# Side-chain swaps in a minibinder against 2-phosphoglycerate kinase

The binder covered a patch on 2-phosphoglycerate kinase from Bacillota where a strand runs into a helix, presenting hydrophobic side chains, histidines and backbone groups available for hydrogen bonding. All structures and outcomes described here were computed, and none was measured.

Target sequence: MVILIGGVSCTGKTVMAQKLLEKYKIPYLSIDHIKMGLIHGSKYCDFSATDGDNELTYKLWPIVKGIIMTNIENGQHIIIEGCYLPPEQIGDFESNYLKQIIALYIGFSKNYLEKHFDSGIIEHRSEIEQKEIDNYYMNKDNYIKLHSQVKELCEKNNAQFFEINDNYTEEINNVYKWIDEQVEAKMQS

Starting binder, 65 residues: NRPMTAWEVLAEMNLEMDEHDLEYVPDAGRLFGLAIEAYAEGDDEAAREYYRQFRREYLGIDDDR

Backbone model:
């Protein structure tokens, strides 16, 4: 059984993976660690940290897909989390693999980002100048677009998407409940 | 003590990278990348060597385990 946790950065994917590790004793891998590890350690790496997200997703997905398939074939459980999990390609697995995959995506609504983006940015600013205020508003609009794009891709491809709109703590519990139901169903088959 | 597999090494290194904020430390990343390649080749001994180096440099564990 493989659990895939996708979505834009800073949605709590790593914390979720860690909580699922604690509950189910299933290890997790971060695609960001795989990306940086291959960039720094692999002589066969053909991408860099400055490449666009679509190019990185295209180049990383075959590697991640190989890890998914290997774990299923070996009867090993794993959680994989990151922002390079393409919603449009999850359904391309053959049915014998797809039966073992729980895939979900987490995103923020425009309403959530307009209310909560400031606290995340301010905490990491380190007393930075007026130039960063301008970059902040540009970054917020870009994050709103990124989350909306992932939501649209998930809807188009029938991928499970969870949108956080207002209260993260309350709303994220619905995601954990859904995951528990999926894990229980897979453990019974 | 039973030797770790390359897969177990990857799982442990990934967790330690988050616990110790090593995500963007280039040499820690390099060791993880070498462990990924060892995993792909089924080379458990090479993976364990990269994990020993990682423990020594970033976790303060100086041993031959």
């Amino acid at each position: 059984m493989v659990i895939l946790i996708g979505g834009v950065s800073c949605t709590g994917k790593t914390v979720m993976a860690q909580k699922l590790l604690e509950k189910y004793k299933i290890p997790y891998l971060s695609i960001d660690h795989i990306k940086m590890g291959l960039i720094h350690g692999s002589k066969y790496c053909d991408f860099s940290a400055t490449d666009g997200d679509n190019e990185l997703t295209y180049k990383l997905w075959p590697i991640v897909k190989g890890i998914i398939m290997t774990n299923i074939e070996n009867g090993q459980h794993i959680i994989i989390e990151g922002c390079y999990l393409p919603p449009e390609q999850i359904g391309d697995f053959e049915s014998n693999y797809l039966k073992q995959i729980i895939a979900l995506y987490i995103g923020f609504s425009k309403n959530y980002l307009e209310k909560h983006f400031d606290s995340g940015i301010i905490e990491h600013r380190s007393e930075i100048e007026q130039k960063e205020i301008d970059n902040y508003y540009m970054n917020k609009d870009n994050y709103i677009k990124l989350h909306s794009q992932v939501k649209e891709l998930c809807e188009k491809n029938n991928a499970q998407f969870f949108e956080i709109n207002d209260n993260y703590t309350e709303e994220i519990n619905n995601v954990y409940k859904w995951i528990d139901e999926q894990v229980e169903a897979k453990m019974q088959s | 003590n039973r030797p770790m597999t390359a897969w177990e090494v990857l799982a442990e290194m990934n967790l330690e990278m988050d616990e110790h904020d090593l995500e963007y430390v280039p040499d820690a990343g390099r060791l993880f990348g070498l462990a990924i390649e060892a995993y792909a080749e089924g080379d458990d001994e090479a993976a364990r060597e990269y994990y020993r180096q990682f423990r020594r440099e970033y976790l303060g564990i100086d041993d031959d385990r």

The binder met this patch with its first two helices and the loop between them. Each step altered the running best, initially the starting design, and was compared with it. Swaps came in pairs, so neither partner could take sole credit or blame.

## 1. Positions 7 and 18

When it came to W to N at position 7 and D to W at position 18, predicted binding got far worse. In the first helix, W7 had rested on target P27 and Q76, and D18 had hydrogen-bonded to target Y28 and H33. Tryptophan cannot accept hydrogen bonds as a carboxylate does, which may have contributed. No reliable complex emerged, and the pair was dropped.

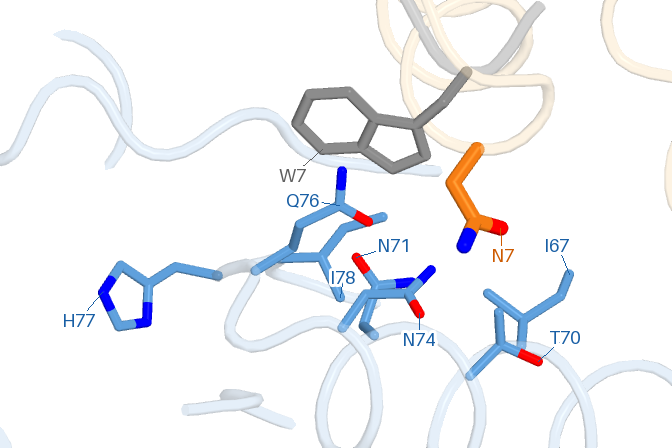
W to N at position 7 near target T70, N71 and Q76, with the old side chain gray, the new one orange and target residues blue. Throughout, dashed lines are the polar contacts of just the one model drawn; the text counts only contacts that most of the models share.

## 2. Positions 7 and 37

As a result of W to A at position 7 and E to Q at position 37, predicted affinity fell sharply. Alanine removed the ring that had met target P27 and Q76, while glutamine removed the charge from a second-helix residue hydrogen-bonded to target S42. The placement became uncertain, and neither swap was kept.

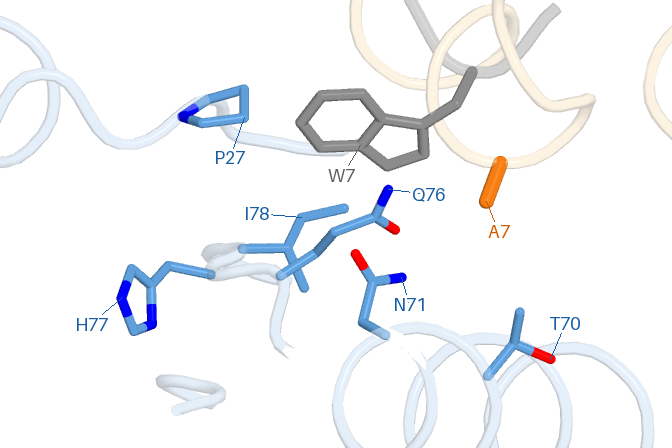
W to A at position 7 near target P27 and Q76.

## 3. Positions 11 and 23

Per the run, A to Q at position 11 and E to L at position 23 appeared to compromise predicted binding severely. First-helix A11 had sat against target P27, perhaps with little room for glutamine. Loop residue E23 had touched target H33 near the like-charged D32. Despite removing that possible repulsion, the variant had no dependable pose and was discarded.

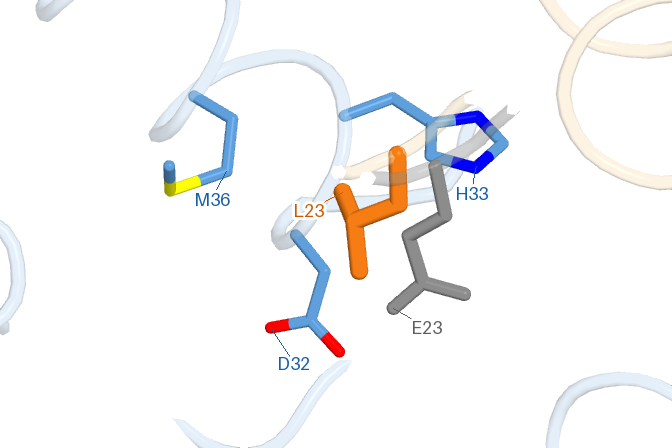
E to L at position 23 near target D32 and H33.

## 4. Positions 15 and 17

With L to W at position 15 and M to L at position 17, predicted binding got better. In the first helix, L15 had only grazed target Y28, whereas the broader tryptophan lay against both Y28 and L21, plausibly burying more hydrophobic surface. L17 kept methionine's contact with target H33. This became the running best.

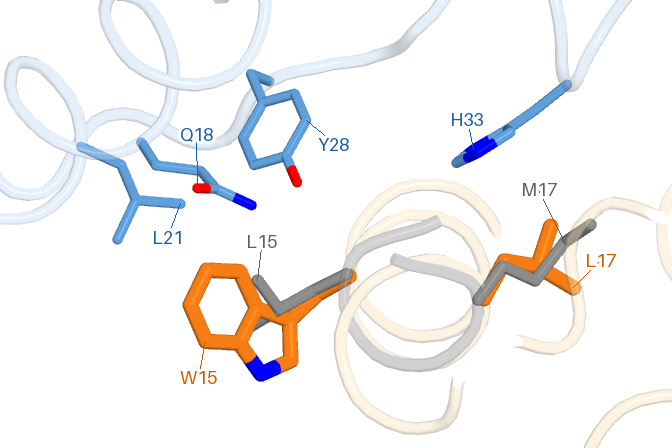
L to W at position 15 and M to L at position 17 near target L21, Y28 and H33.

## 5. Positions 7 and 32

Following W to N at position 7 and F to Y at position 32, predicted affinity decreased. W7, by now nestled against target L29, N71, Q76 and I78, gave way to an asparagine that only brushed the surface. Second-helix Y32 retained phenylalanine's contacts with target H33 and I34. Binder Y39 gained hydrogen bonds to the backbone of target G66 and I67, apparently without offsetting the lost packing. The pair was dropped.

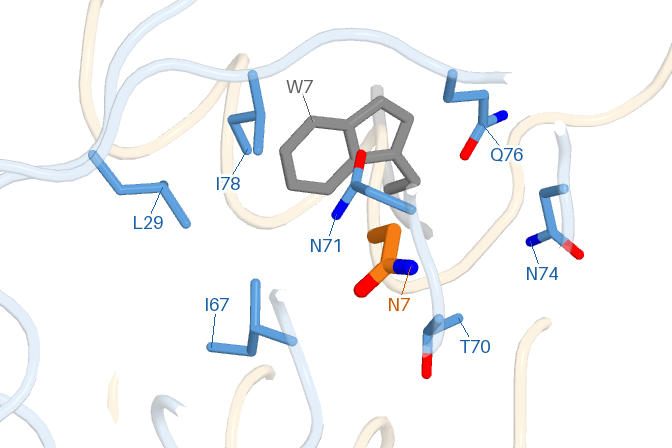
W to N at position 7 near target L29, N71, Q76 and I78.

## 6. Positions 29 and 32

Swapping G to L at position 29 and F to Y at position 32 appeared to boost predicted binding. In the second helix, G29 had scarcely reached the target, but leucine settled against target M36 and H40, probably filling vacant space. Y32 kept target H33 but lost I34, and binder E23 left H33. Both swaps entered the running best.

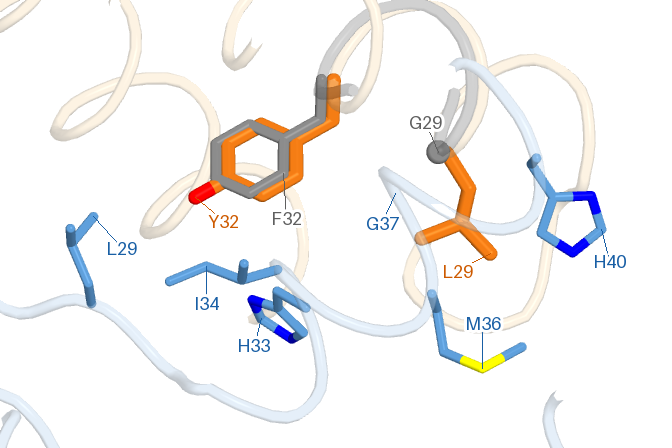
G to L at position 29 and F to Y at position 32 near target H33, I34, M36 and H40.

## 7. Positions 26 and 33

When it came to P to H at position 26 and G to Y at position 33, predicted binding got much worse. In the second helix, P26 had leaned on target H40, and G33 had faced target G37, L38 and G41, where a large ring might not fit. The variant could not be placed reliably and was discarded.

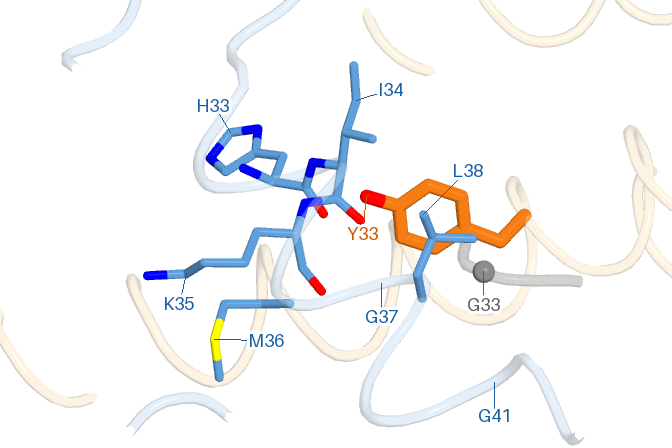
G to Y at position 33, overlaid on the earlier design's pose, near target G37, L38 and G41.

## 8. Positions 18 and 39

After D to K at position 18 and Y to F at position 39, predicted affinity held. Lysine gave up the hydrogen bonds to target Y28 and H33 but removed a negative charge near target E129. F39 rested on target T70, which tyrosine had only skimmed, and binder E23 gained a hydrogen bond to target H33. Gains and losses may have cancelled, and the running best stood.

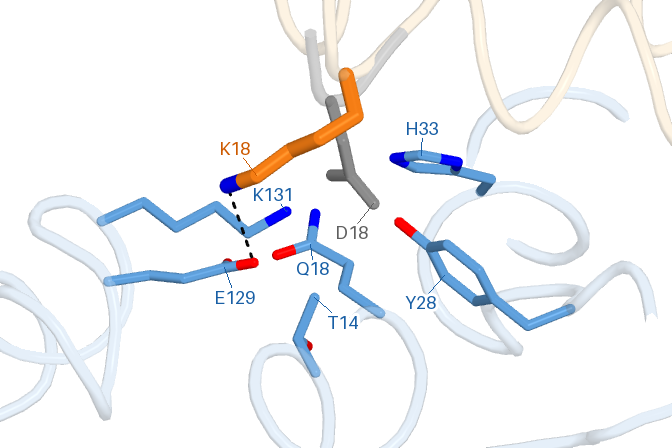
D to K at position 18 near target Y28, H33 and E129.

## 9. Positions 23 and 37

Per the run, E to Q at position 23 and E to R at position 37 appeared to weaken predicted binding greatly. Glutamine neutralized a charge near target E129, while arginine reversed the charge of the residue bonded to target S42. Without a trustworthy pose the cause remained unclear, and neither swap was kept.

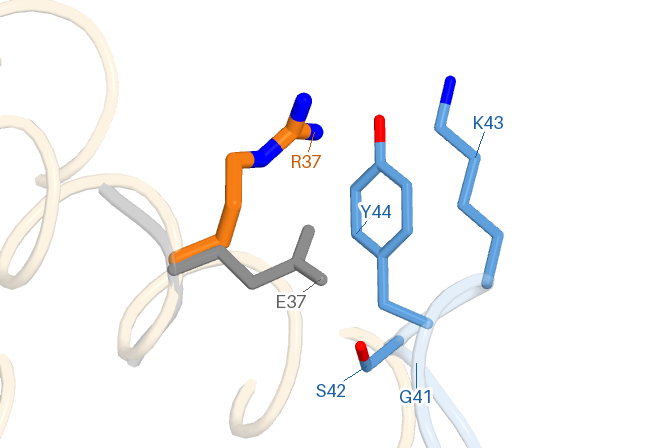
E to R at position 37, overlaid on the earlier design's pose, near target G41, S42 and K43.

## 10. Positions 23 and 36

With E to N at position 23 and I to A at position 36, predicted binding got far worse. Asparagine again removed the loop's charge near target E129. Second-helix I36 had lain against target I34 and L38, a hydrophobic patch that alanine was probably too short to cover. No convincing complex formed, and the pair was dropped.

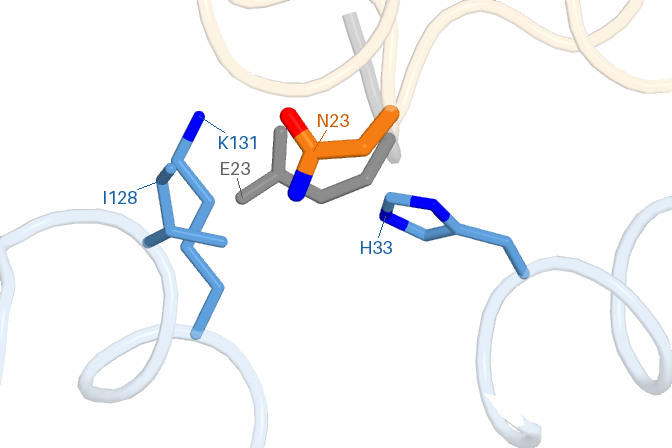
E to N at position 23 near target H33, I128 and K131.

## 11. Positions 18 and 39

As a result of D to Y at position 18 and Y to R at position 39, predicted affinity dropped steeply. A ring displaced the aspartate bonded to target Y28 and H33, and a positive charge arrived beside target I67, T70 and N71. Because lysine had been tolerated at 18, lost hydrogen bonds alone seemed an insufficient explanation. The poorly placed variant was discarded.

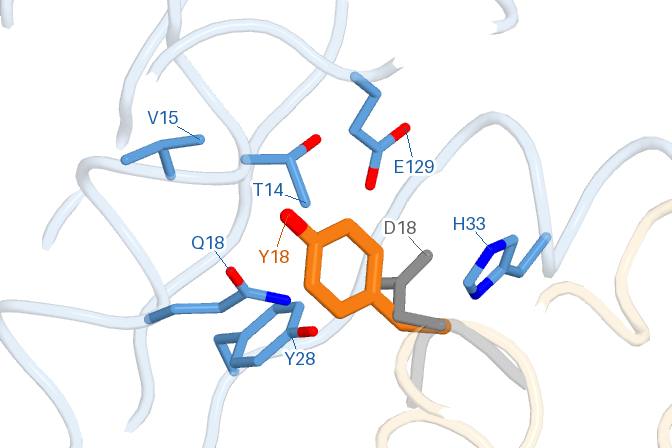
D to Y at position 18, overlaid on the earlier design's pose, near target Q18, Y28 and H33.

## 12. Positions 14 and 26

Swapping N to Q at position 14 and P to E at position 26 appeared to compromise predicted binding badly. First-helix N14 had hydrogen-bonded to target H33 and the backbone of Y28 and S30, a geometry that one extra methylene could disrupt. The proline against target H40 was also gone. The pose was unreliable, and neither swap was kept.

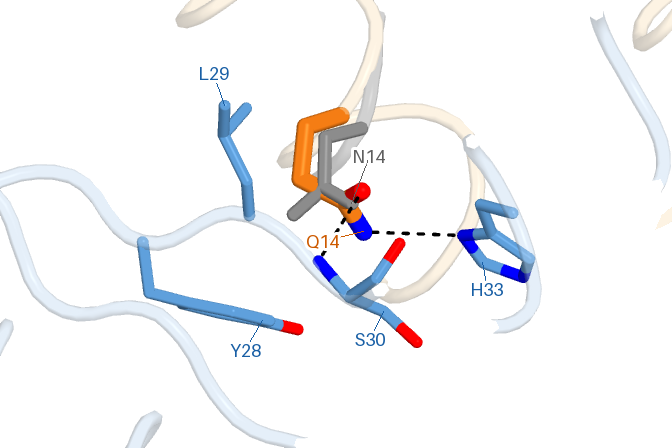
N to Q at position 14 near target Y28, S30 and H33.

## 13. Positions 26 and 34

When it came to P to V at position 26 and L to E at position 34, predicted binding got much worse. Valine lacked the rigid ring that had met target H40, and glutamate put a charge in the second helix where leucine had just reached target G41. Either might have disturbed that helix. No dependable pose resulted, and the pair was dropped.

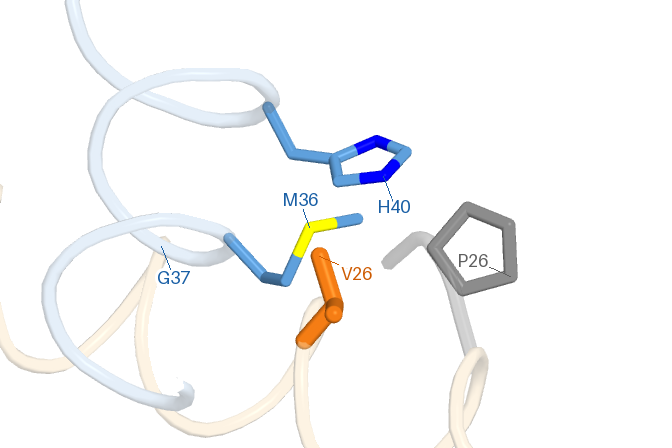
P to V at position 26, overlaid on the earlier design's pose, near target M36, G37 and H40.

## 14. Positions 15 and 30

Following W to A at position 15 and R to T at position 30, predicted affinity held. Alanine lost target L21 and barely reached Y28. In the second helix, arginine had lain against target H40 and G41; threonine kept G41 and hydrogen-bonded to the H40 backbone. Either that bond compensated or W15 mattered less than its contacts suggested. The running best stood.

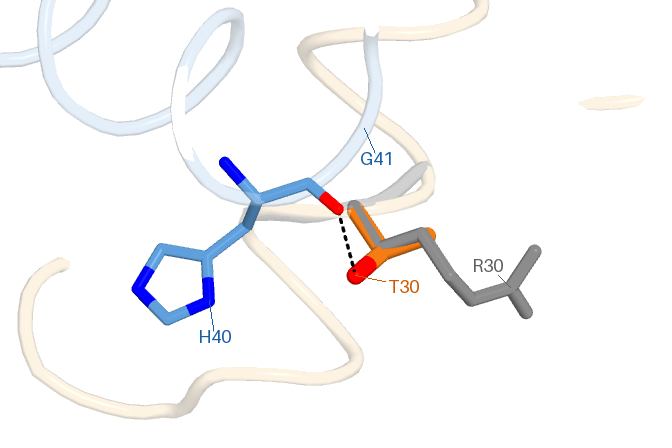
R to T at position 30 near target H40 and G41.

## 15. Positions 7 and 23

Per the run, W to S at position 7 and E to K at position 23 appeared to weaken predicted binding severely. Serine was too small to reproduce the packing against target L29, N71, Q76 and I78. Lysine might have complemented target E129, yet the variant had no credible placement and was discarded.

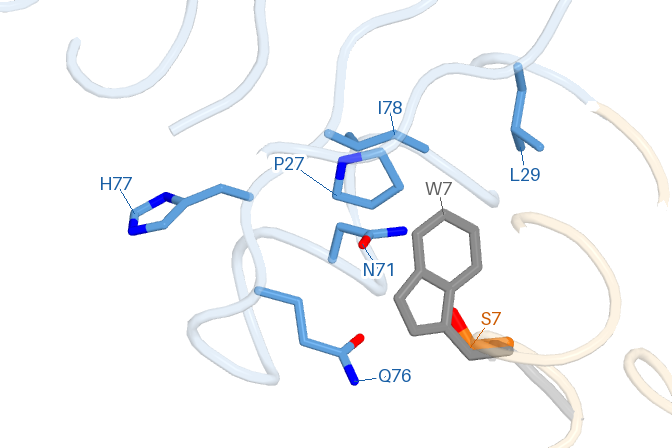
W to S at position 7, overlaid on the earlier design's pose, near target L29, Q76 and I78.

## 16. Positions 7 and 37

With W to N at position 7 and E to Y at position 37, predicted binding got better. N7 traded tryptophan's contacts for target T70. Y37 lost the hydrogen bond to target S42 but formed one to the L38 backbone and spread across L38, G41 and S42. As in step 5, binder Y39 bonded to the backbone of target G66 and I67. Since N7 had earlier accompanied losses, its value probably depended on the surrounding residues. This became the running best.

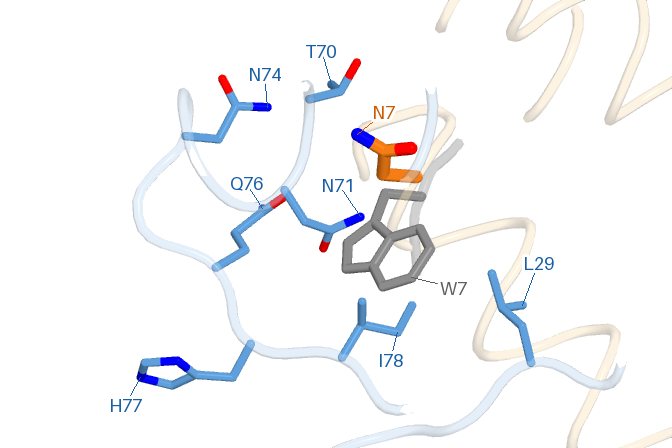
W to N at position 7 near target T70, N71 and Q76.

## 17. Positions 30 and 33

As a result of R to H at position 30 and G to L at position 33, predicted affinity fell sharply. Histidine replaced the arginine against target H40. Leucine, like tyrosine before it, may have crowded target G37, L38 and G41. The complex was uncertain, and neither swap was kept.

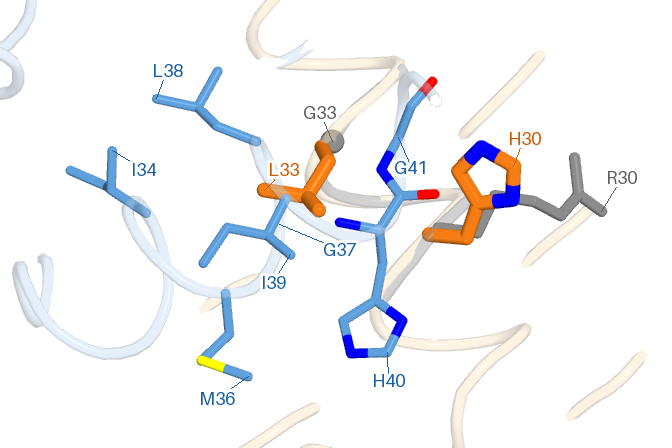
R to H at position 30 and G to L at position 33, overlaid on the earlier design's pose, near target G37, L38, H40 and G41.

## 18. Positions 26 and 37

Swapping P to A at position 26 and Y to I at position 37 appeared to compromise predicted binding greatly. Alanine offered less surface to target H40, and isoleucine had no hydroxyl for bonding to the target L38 backbone. No reliable pose emerged, and the pair was dropped.

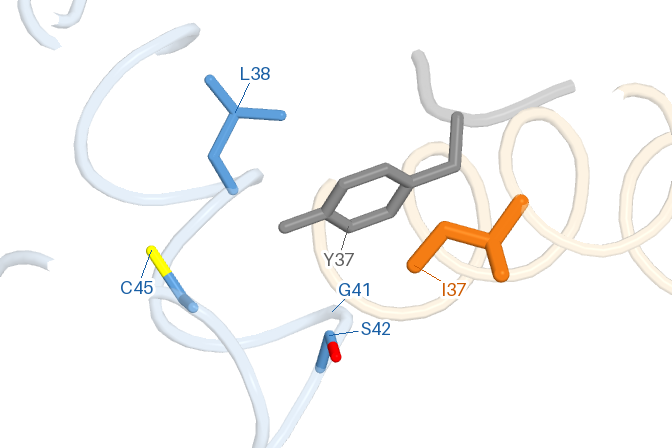
Y to I at position 37, overlaid on the earlier design's pose, near target L38, G41 and S42.

## What the predictions favored

The best design overall came from step 16 and carried N7, W15, L17, L29, Y32 and Y37. Its modelled interface was confident, and its predicted binding was far better than that of the starting design.

Final binder: NRPMTANEVLAEMNWELDEHDLEYVPDALRLYGLAIYAYAEGDDEAAREYYRQFRREYLGIDDDR

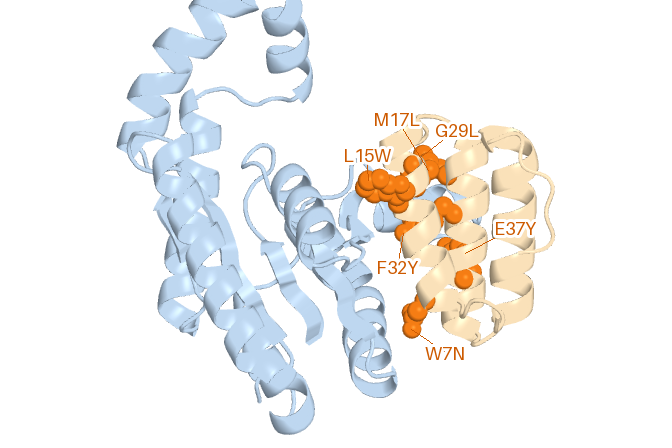
The final complex, with the target pale blue, the binder pale orange and side chains that differ from the start as orange spheres.

In the binder's first helix, the predictions favored a short amide at 14, bonded to target H33 and the backbone of Y28 and S30, with a small residue at 11 against target P27. W15 covered target L21 and Y28, and D18 bonded to Y28 and H33, although each could be replaced without predicted loss in one pairing. Position 7 suited tryptophan or, in the final context, asparagine.

In the second helix, they favored hydrophobic packing: P26 and L29 against target H40, Y32 against H33 and I34, and I36 against I34 and L38. Tyrosines at 37 and 39 combined ring contacts with hydrogen bonds to the target backbone.

They argued against bulk at binder position 33, aromatic rings at 18, and replacing P26 or E23, even though E23 lay near acidic target residues. Each of these cautions rested on repeated predicted losses, but always from paired swaps.